Fitting an antibody to Immunity protein 53

The starting design is an antibody Fv, a heavy and a light variable domain, set against Immunity protein 53 from Hyphomicrobiales (the sequence used may be just one domain of the protein). Nothing here has been tested at the bench: the structures and all effects on binding are model predictions.

Target: MDLRWSINLLEDGAVVTQDGEYLGTWGIDESDAIYEFTPDGAADPLLCSGFVKFLCDHIKQWHSQQQSGGA

Starting design: VH: QVQLVQSGAEVKKPGASVKLSCKASGFTSTNIVISWVRQAPGQGLEWMGEILLSEGLANYAQKFQGRVTITADTSTSTAYMELSSLRSEDTAVYYCARGIIVQRGRGVILLSLYLESWGQGTLVTVSS VL: DIQMTQSPSSLSASVGDKVTITCHASQGISSLLAWYQQKPGKAPKPLIYAASSLQSGVPSRFSGGGSGADYTLTISSLQPEDFATYYCQQSSSDSYTFGQGTKVEIK

Residues are numbered sequentially along each chain, not by an antibody numbering scheme. The heavy chain sits mainly on a target helix and the residues just before it. Heavy N31, V33 and L52 cover the target's F51 and F54, and heavy L57 lies against its D57 and H58. Heavy E55 hydrogen bonds to the target's S49, G50 and H58. Heavy E50 forms a salt bridge with target K53, though it also sits near the like charge of target D57. The long heavy CDR3 loop reaches from that lysine across to a target strand, where heavy V108 meets L10.

The light chain holds the target's N-terminal loop. Light G28, S30 and S92 hydrogen bond to R4, light L32 rests on W5, and light D94 makes a hydrogen bond to S6 and a salt bridge back to K60 on the helix. Each round edits the best design so far, called the template, and is judged against it.

Round 1. Heavy L57E is expected to hurt. The leucine lies against the target's D57 and H58, while with glutamate the model cannot place the antibody reliably, so there are no new contacts to read. A likely cost is the exchange of a hydrophobic side chain for a charged one that prefers to stay in water, and the nearby target aspartate may add repulsion. The template keeps its leucine.

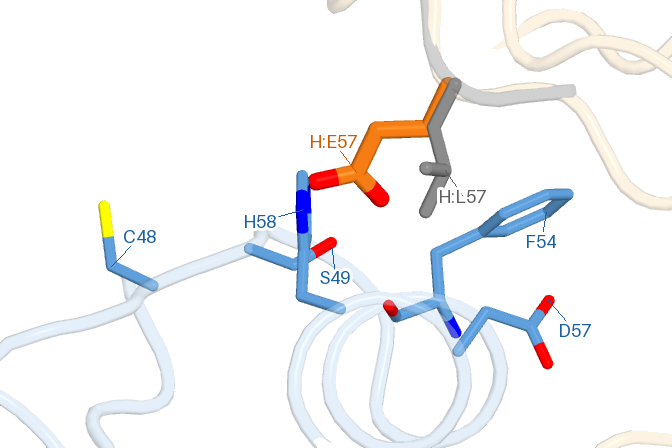
Heavy L57E laid onto the template's pose near target F54, D57 and H58, with the old side chain in gray, the new one in orange and target residues in blue. Dashes in these pictures mark polar contacts in a single prediction; only those that persist from model to model count as bonds in the text.

Round 2. Heavy L57K is also expected to hurt. Lysine could in principle pair with target D57, yet the leucine's contacts with D57 and H58 again give way to an uncertain pose. With both charges faring poorly, repulsion cannot be the whole story, and this stretch of helix probably prefers a nonpolar partner. The edit is dropped.

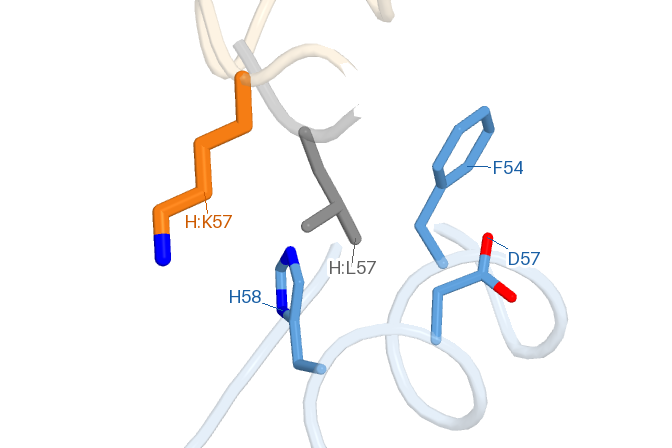
Heavy L57K beside the target's F54, D57 and H58.

Round 3. The pair heavy L57M/V108L is expected to help. Methionine keeps the contacts with target D57 and H58 and also reaches F54, as suits a flexible, uncharged chain beside an aromatic ring. Heavy L108, a carbon larger than the valine, holds on to target L10 and adds N8. Elsewhere, light S93 gains a backbone hydrogen bond to target W5, while light G28 loses its bond to R4. Both edits extend nonpolar contact, but their shares cannot be separated. Both enter the template.

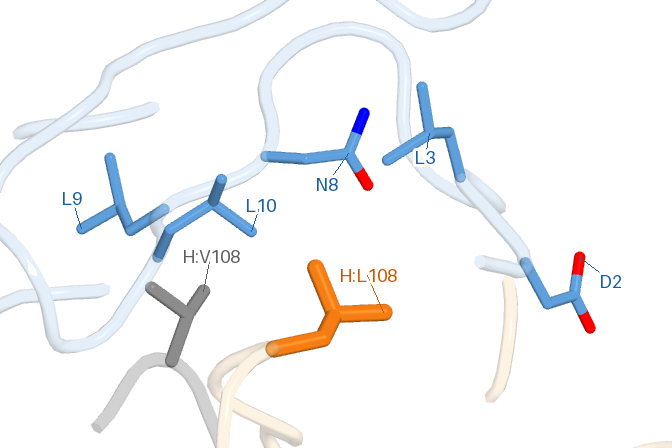
Heavy V108L near target N8, L9 and L10, with the old binder laid onto the new pose.

Round 4. Next comes heavy L111F/light S30W, which is expected to help. Heavy L111 touches the target's V52 and K53, whereas the phenylalanine spans W5, K53 and C56, linking the N-terminal loop to the helix. Light W30 gives up the serine's hydrogen bond to target R4 and lies across D2, R4 and W5 instead. Aromatic rings are good partners for both tryptophan and the flat end of arginine, which may explain the gain, though neither edit is tested alone. Around them, heavy L108 reaches target W5, light Q27 meets R4, and the light G28 bond to R4 returns, while heavy I109 loses touch with E11. The template takes both rings.

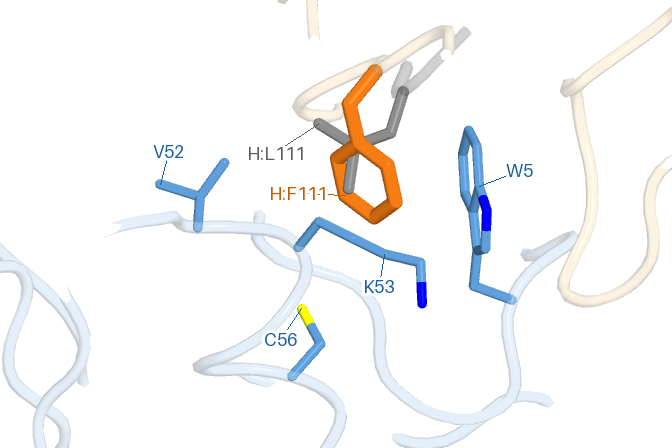
Heavy L111F among the target's W5, V52, K53 and C56.

Round 5. With heavy Q103A/I109M, the change is expected to help. The glutamine only grazes target Y35 and V52, and the alanine only V52. At heavy 109, methionine does what isoleucine did, pairing backbone to backbone with target L9 and resting its side chain on L9 and W26. The visible gain is that heavy F111 now touches target V52 as well. Perhaps the smaller alanine or the more pliable methionine lets the loop settle, but the contacts do not say which. Both are carried forward.

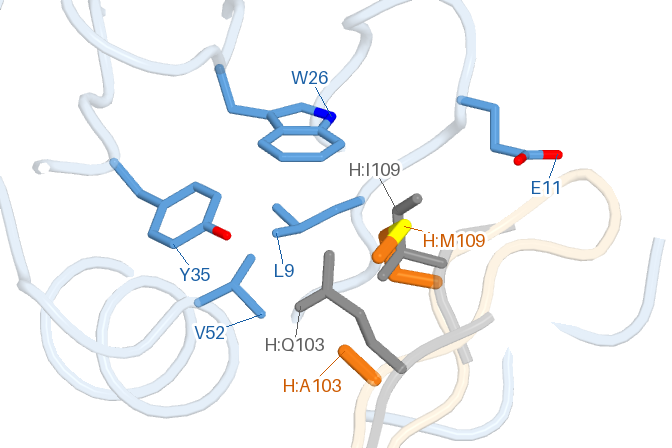
Heavy I109M and Q103A with the target's L9, E11, W26, Y35 and V52.

Round 6. Heavy L110S/F111L is expected to hurt badly. In the template, heavy L110 leans on target W5 and heavy F111 fills the space among W5, V52, K53 and C56. The variant has no dependable pose. Both edits take hydrophobic bulk away from the same tryptophan, a plausible cause. Leucine at heavy 111 was workable in the earlier templates, however, so the reversion may not account for everything. Neither edit is kept.

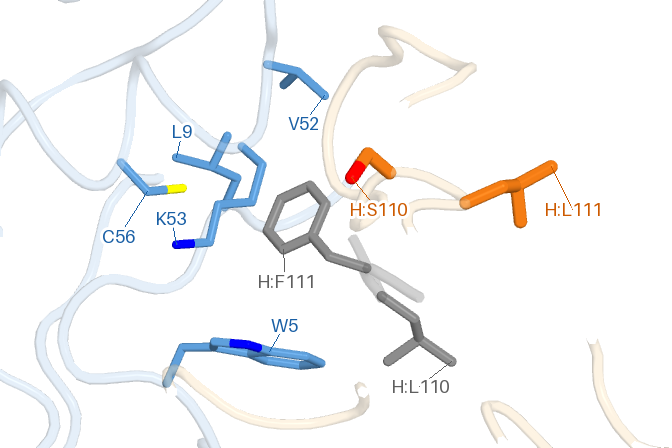
Heavy F111L and L110S laid onto the template's pose near target W5, V52, K53 and C56.

Round 7. Heavy L108N/light S92T is expected to hurt a great deal. By now heavy L108 nestles among the target's M1, W5, N8 and L10, and light S92 hydrogen bonds to R4. After the edits, the model is unsure how the two proteins meet. Asparagine is about the size of leucine but polar, a poor match for mostly greasy neighbours. Threonine keeps a hydroxyl but adds a methyl that could crowd the bond to R4. Either could be responsible, and the template is unchanged.

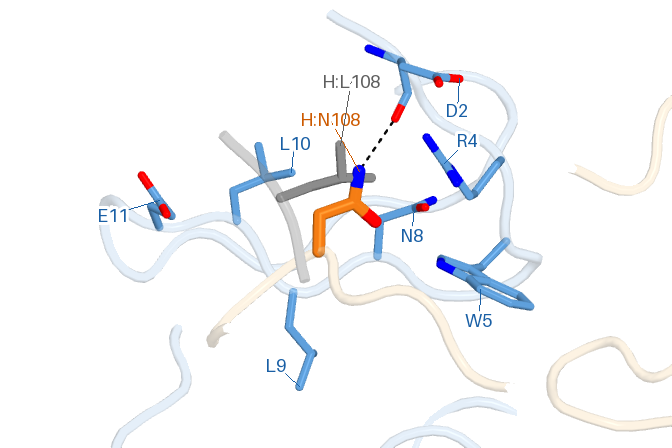
Heavy L108N with the target's R4, W5, N8, L9 and L10.

Round 8. For light W30F/S92Y, the edits are expected to hurt severely. The smaller ring at light 30 touches only target R4, giving up D2 and W5. Tyrosine at light 92 reaches W5 but forfeits the serine's hydrogen bond to R4. Light Y96 gains a hydrogen bond to target K53, yet heavy F111 comes away from W5 and C56, and light I2 from R4. The bulky tyrosine may be displacing better contacts around W5 while the phenylalanine covers less of the loop. Both are discarded.

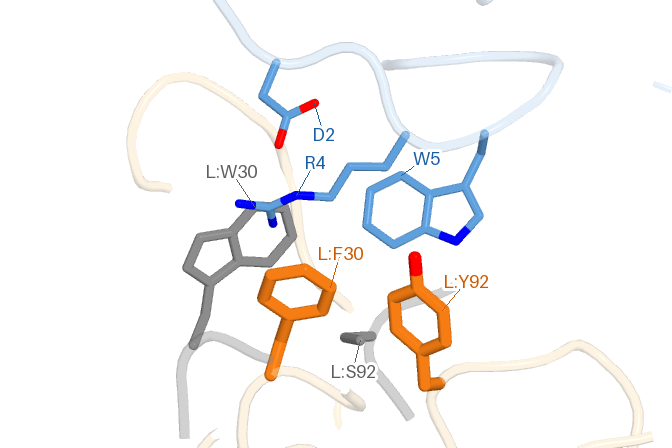
Light W30F and S92Y against the target's D2, R4 and W5.

Round 9. Heavy N31V/light S92N is expected to hurt, and by a wide margin. The template has heavy N31 against target F51 and light S92 bonded to R4, while the variant's placement is too uncertain to interpret. Valine beside a phenylalanine looks chemically reasonable, and asparagine can still make hydrogen bonds, so the cause is unclear. Threonine, tyrosine and asparagine at light 92 have now all appeared in much poorer designs. That suggests room only for a small side chain, although each came with a second edit. The template stands.

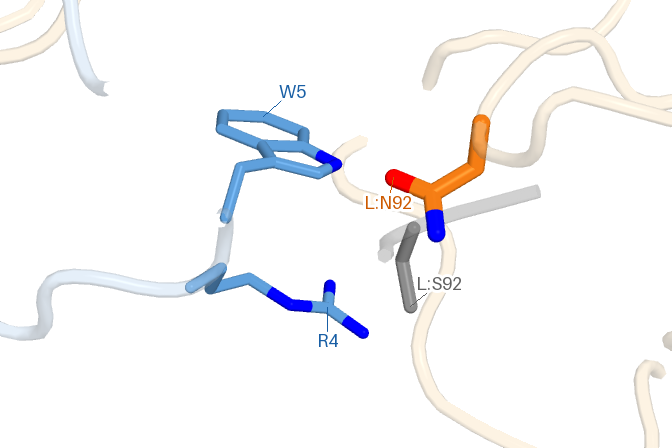
Light S92N next to the target's R4 and W5.

Round 10. Heavy I51F/N59A is expected to make little difference. Heavy 51 only brushes target F54, whether it is isoleucine or phenylalanine, and heavy 59 stays at the fringe of target K53 and D57. Neither position does much at the interface, which probably explains why such different side chains are tolerated. With no clear gain, the edits are left behind.

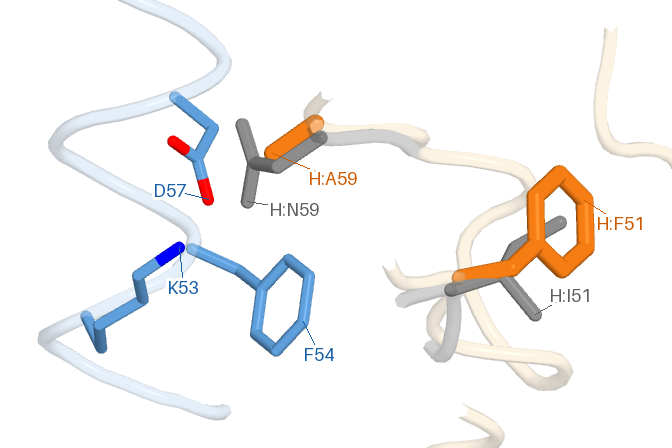
Heavy N59A and I51F near the target's K53, F54 and D57.

Round 11. Light D94G/Y96H is expected to hurt sharply. Light D94 is a busy residue: it touches target W5 and S6, hydrogen bonds to both the backbone and side chain of S6, and pairs with K60. Light Y96 only skims target K53. No trustworthy pose emerges for the variant. Glycine removes the whole carboxylate and loosens the loop, making it the likelier culprit, though the tyrosine could have a structural role. The template keeps both original residues.

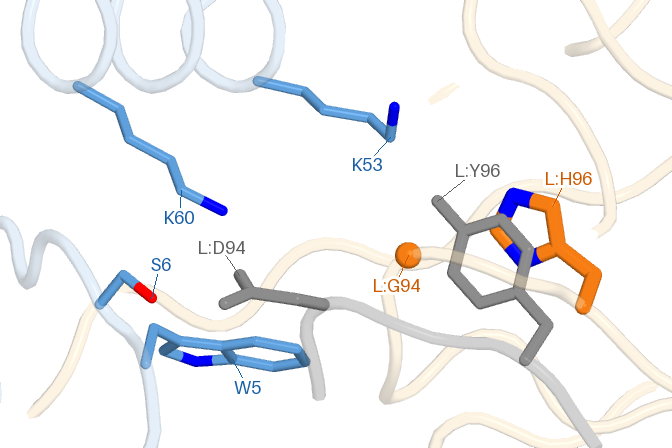
Light D94G and Y96H with the target's W5, S6, K53 and K60.

Round 12. The combination heavy A103Y/F111L is expected to hurt considerably. The tyrosine does make contacts that the alanine lacks, pressing on target V52 and hydrogen bonding to the backbone of K53. But heavy L111 keeps no stable hold where the phenylalanine met W5, V52, K53 and C56, and the pose moves. Heavy I101 trades target K53 for F51, heavy L108 picks up W26, and heavy G107 loses its backbone hydrogen bonds to E11. A large ring at heavy 103 and a smaller anchor at heavy 111 may together unseat the loop. Neither edit stays.

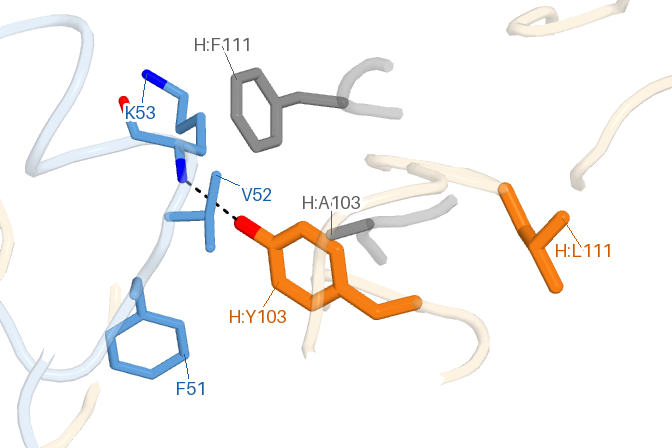
Heavy F111L and A103Y near target F51, V52 and K53, with the old binder laid onto the new pose.

Round 13. Heavy L110F/light D94Q is expected to hurt greatly. The template's heavy L110 contacts target W5, and its light D94 engages W5, S6 and K60, but the model finds no convincing arrangement for the variant. Glutamine is longer than aspartate and uncharged, so it may miss the bonds to S6. Phenylalanine may be too large for an already crowded spot beside W5. The two effects cannot be untangled, and both edits are set aside.

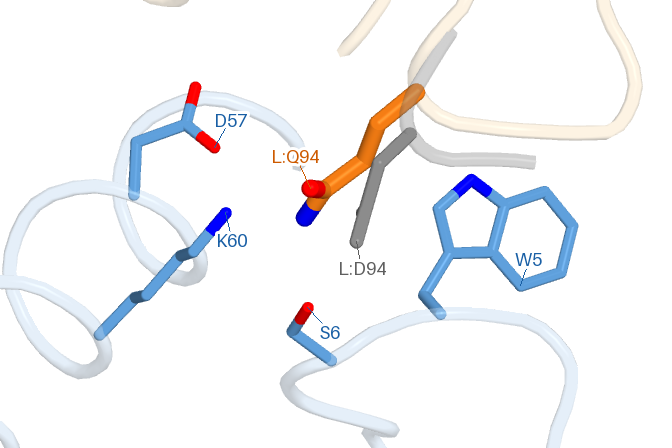
Light D94Q laid onto the template's pose near target W5, S6, D57 and K60.

Round 14. On its own, heavy L110I is expected to help. Isoleucine rests on target W5 just as leucine does, and the only other change is the loss of the salt bridge between light D94 and target K60. The contacts therefore do not explain the gain. Branching closer to the backbone might steady the loop or fit the tryptophan more snugly. The result also hints that light D94 matters more for its bonds to S6 than for the salt bridge. Heavy I110 joins the template.

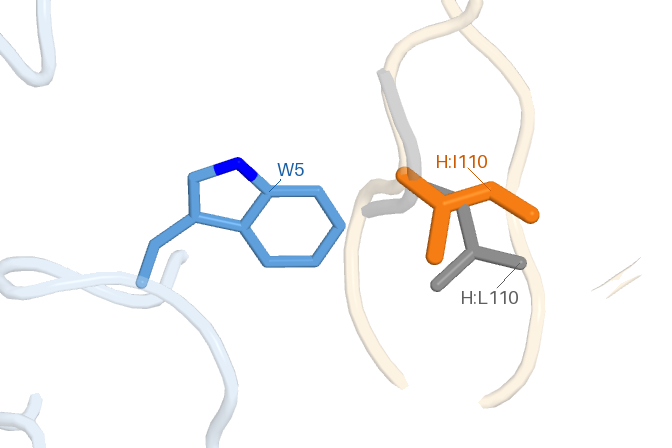
Heavy L110I against the target's W5.

Round 15. Heavy G105Y/R106Y is expected to hurt. Both original residues have only glancing contact with target E11. Heavy Y105 lies against E11 and W26, while heavy Y106 finds no lasting partner. Heavy V33 takes over target F51 from heavy N31, and light L32 gains W5, but heavy G107 loses its backbone hydrogen bonds to E11. The turn may need glycine's flexibility to make those bonds, and removing a positive charge near the glutamate could also cost something. The template stays as it is.

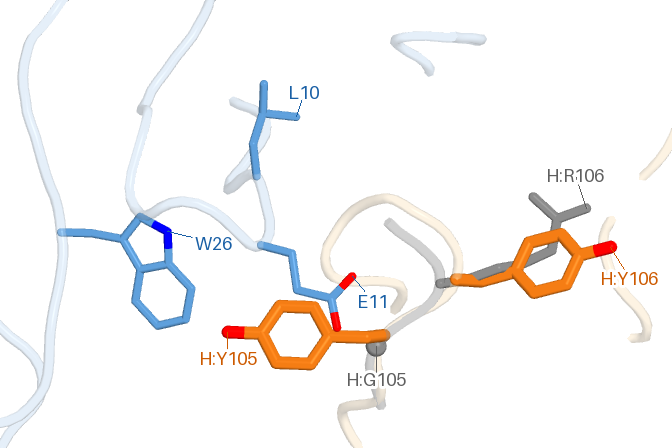
Heavy G105Y and R106Y beside the target's L10, E11 and W26.

The best design overall is the one from round 14, carrying heavy L57M/Q103A/V108L/I109M/L110I/L111F and light S30W. It is predicted to bind far better than the start, and the model is confident about its interface.

Final design: VH: QVQLVQSGAEVKKPGASVKLSCKASGFTSTNIVISWVRQAPGQGLEWMGEILLSEGMANYAQKFQGRVTITADTSTSTAYMELSSLRSEDTAVYYCARGIIVARGRGLMIFSLYLESWGQGTLVTVSS VL: DIQMTQSPSSLSASVGDKVTITCHASQGIWSLLAWYQQKPGKAPKPLIYAASSLQSGVPSRFSGGGSGADYTLTISSLQPEDFATYYCQQSSSDSYTFGQGTKVEIK

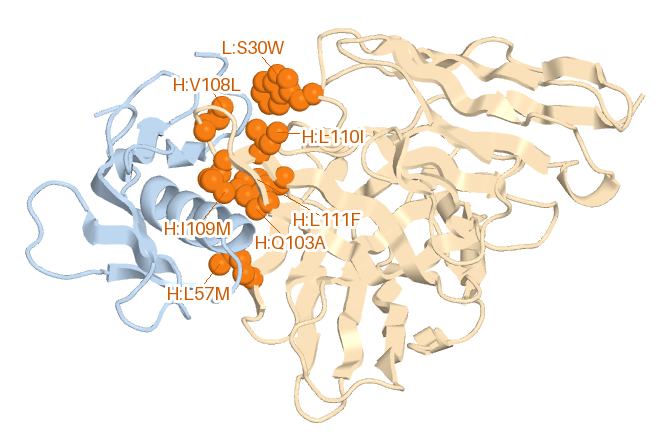
The whole final complex, with the target in pale blue, the binder in pale orange and the side chains that differ from the start as orange spheres.

The predictions favor a binder that surrounds the target's W5 with nonpolar side chains: leucine at heavy 108, isoleucine at heavy 110, phenylalanine at heavy 111 and tryptophan at light 30. Heavy F111 also ties that cluster to the target helix. Along the helix, they favor hydrophobic cover for target F51 and F54, from heavy V33, L52 and I101, and an uncharged, flexible residue such as methionine at heavy 57. Heavy E50 and E55 keep their polar contacts there throughout, though neither is ever edited.

The favored designs also preserve backbone pairing from heavy G107 and M109 to target E11 and L9, a small serine at light 92 for target R4, and an aspartate at light 94 for target S6. The predictions argue against either charge at heavy 57. More tentatively, since these edits came in pairs, they disfavor polar residues at heavy 108 and 110, smaller side chains at heavy 111 and light 30, replacements at light 92 and 94, and bulky rings at heavy 103, 105, 106 and 110.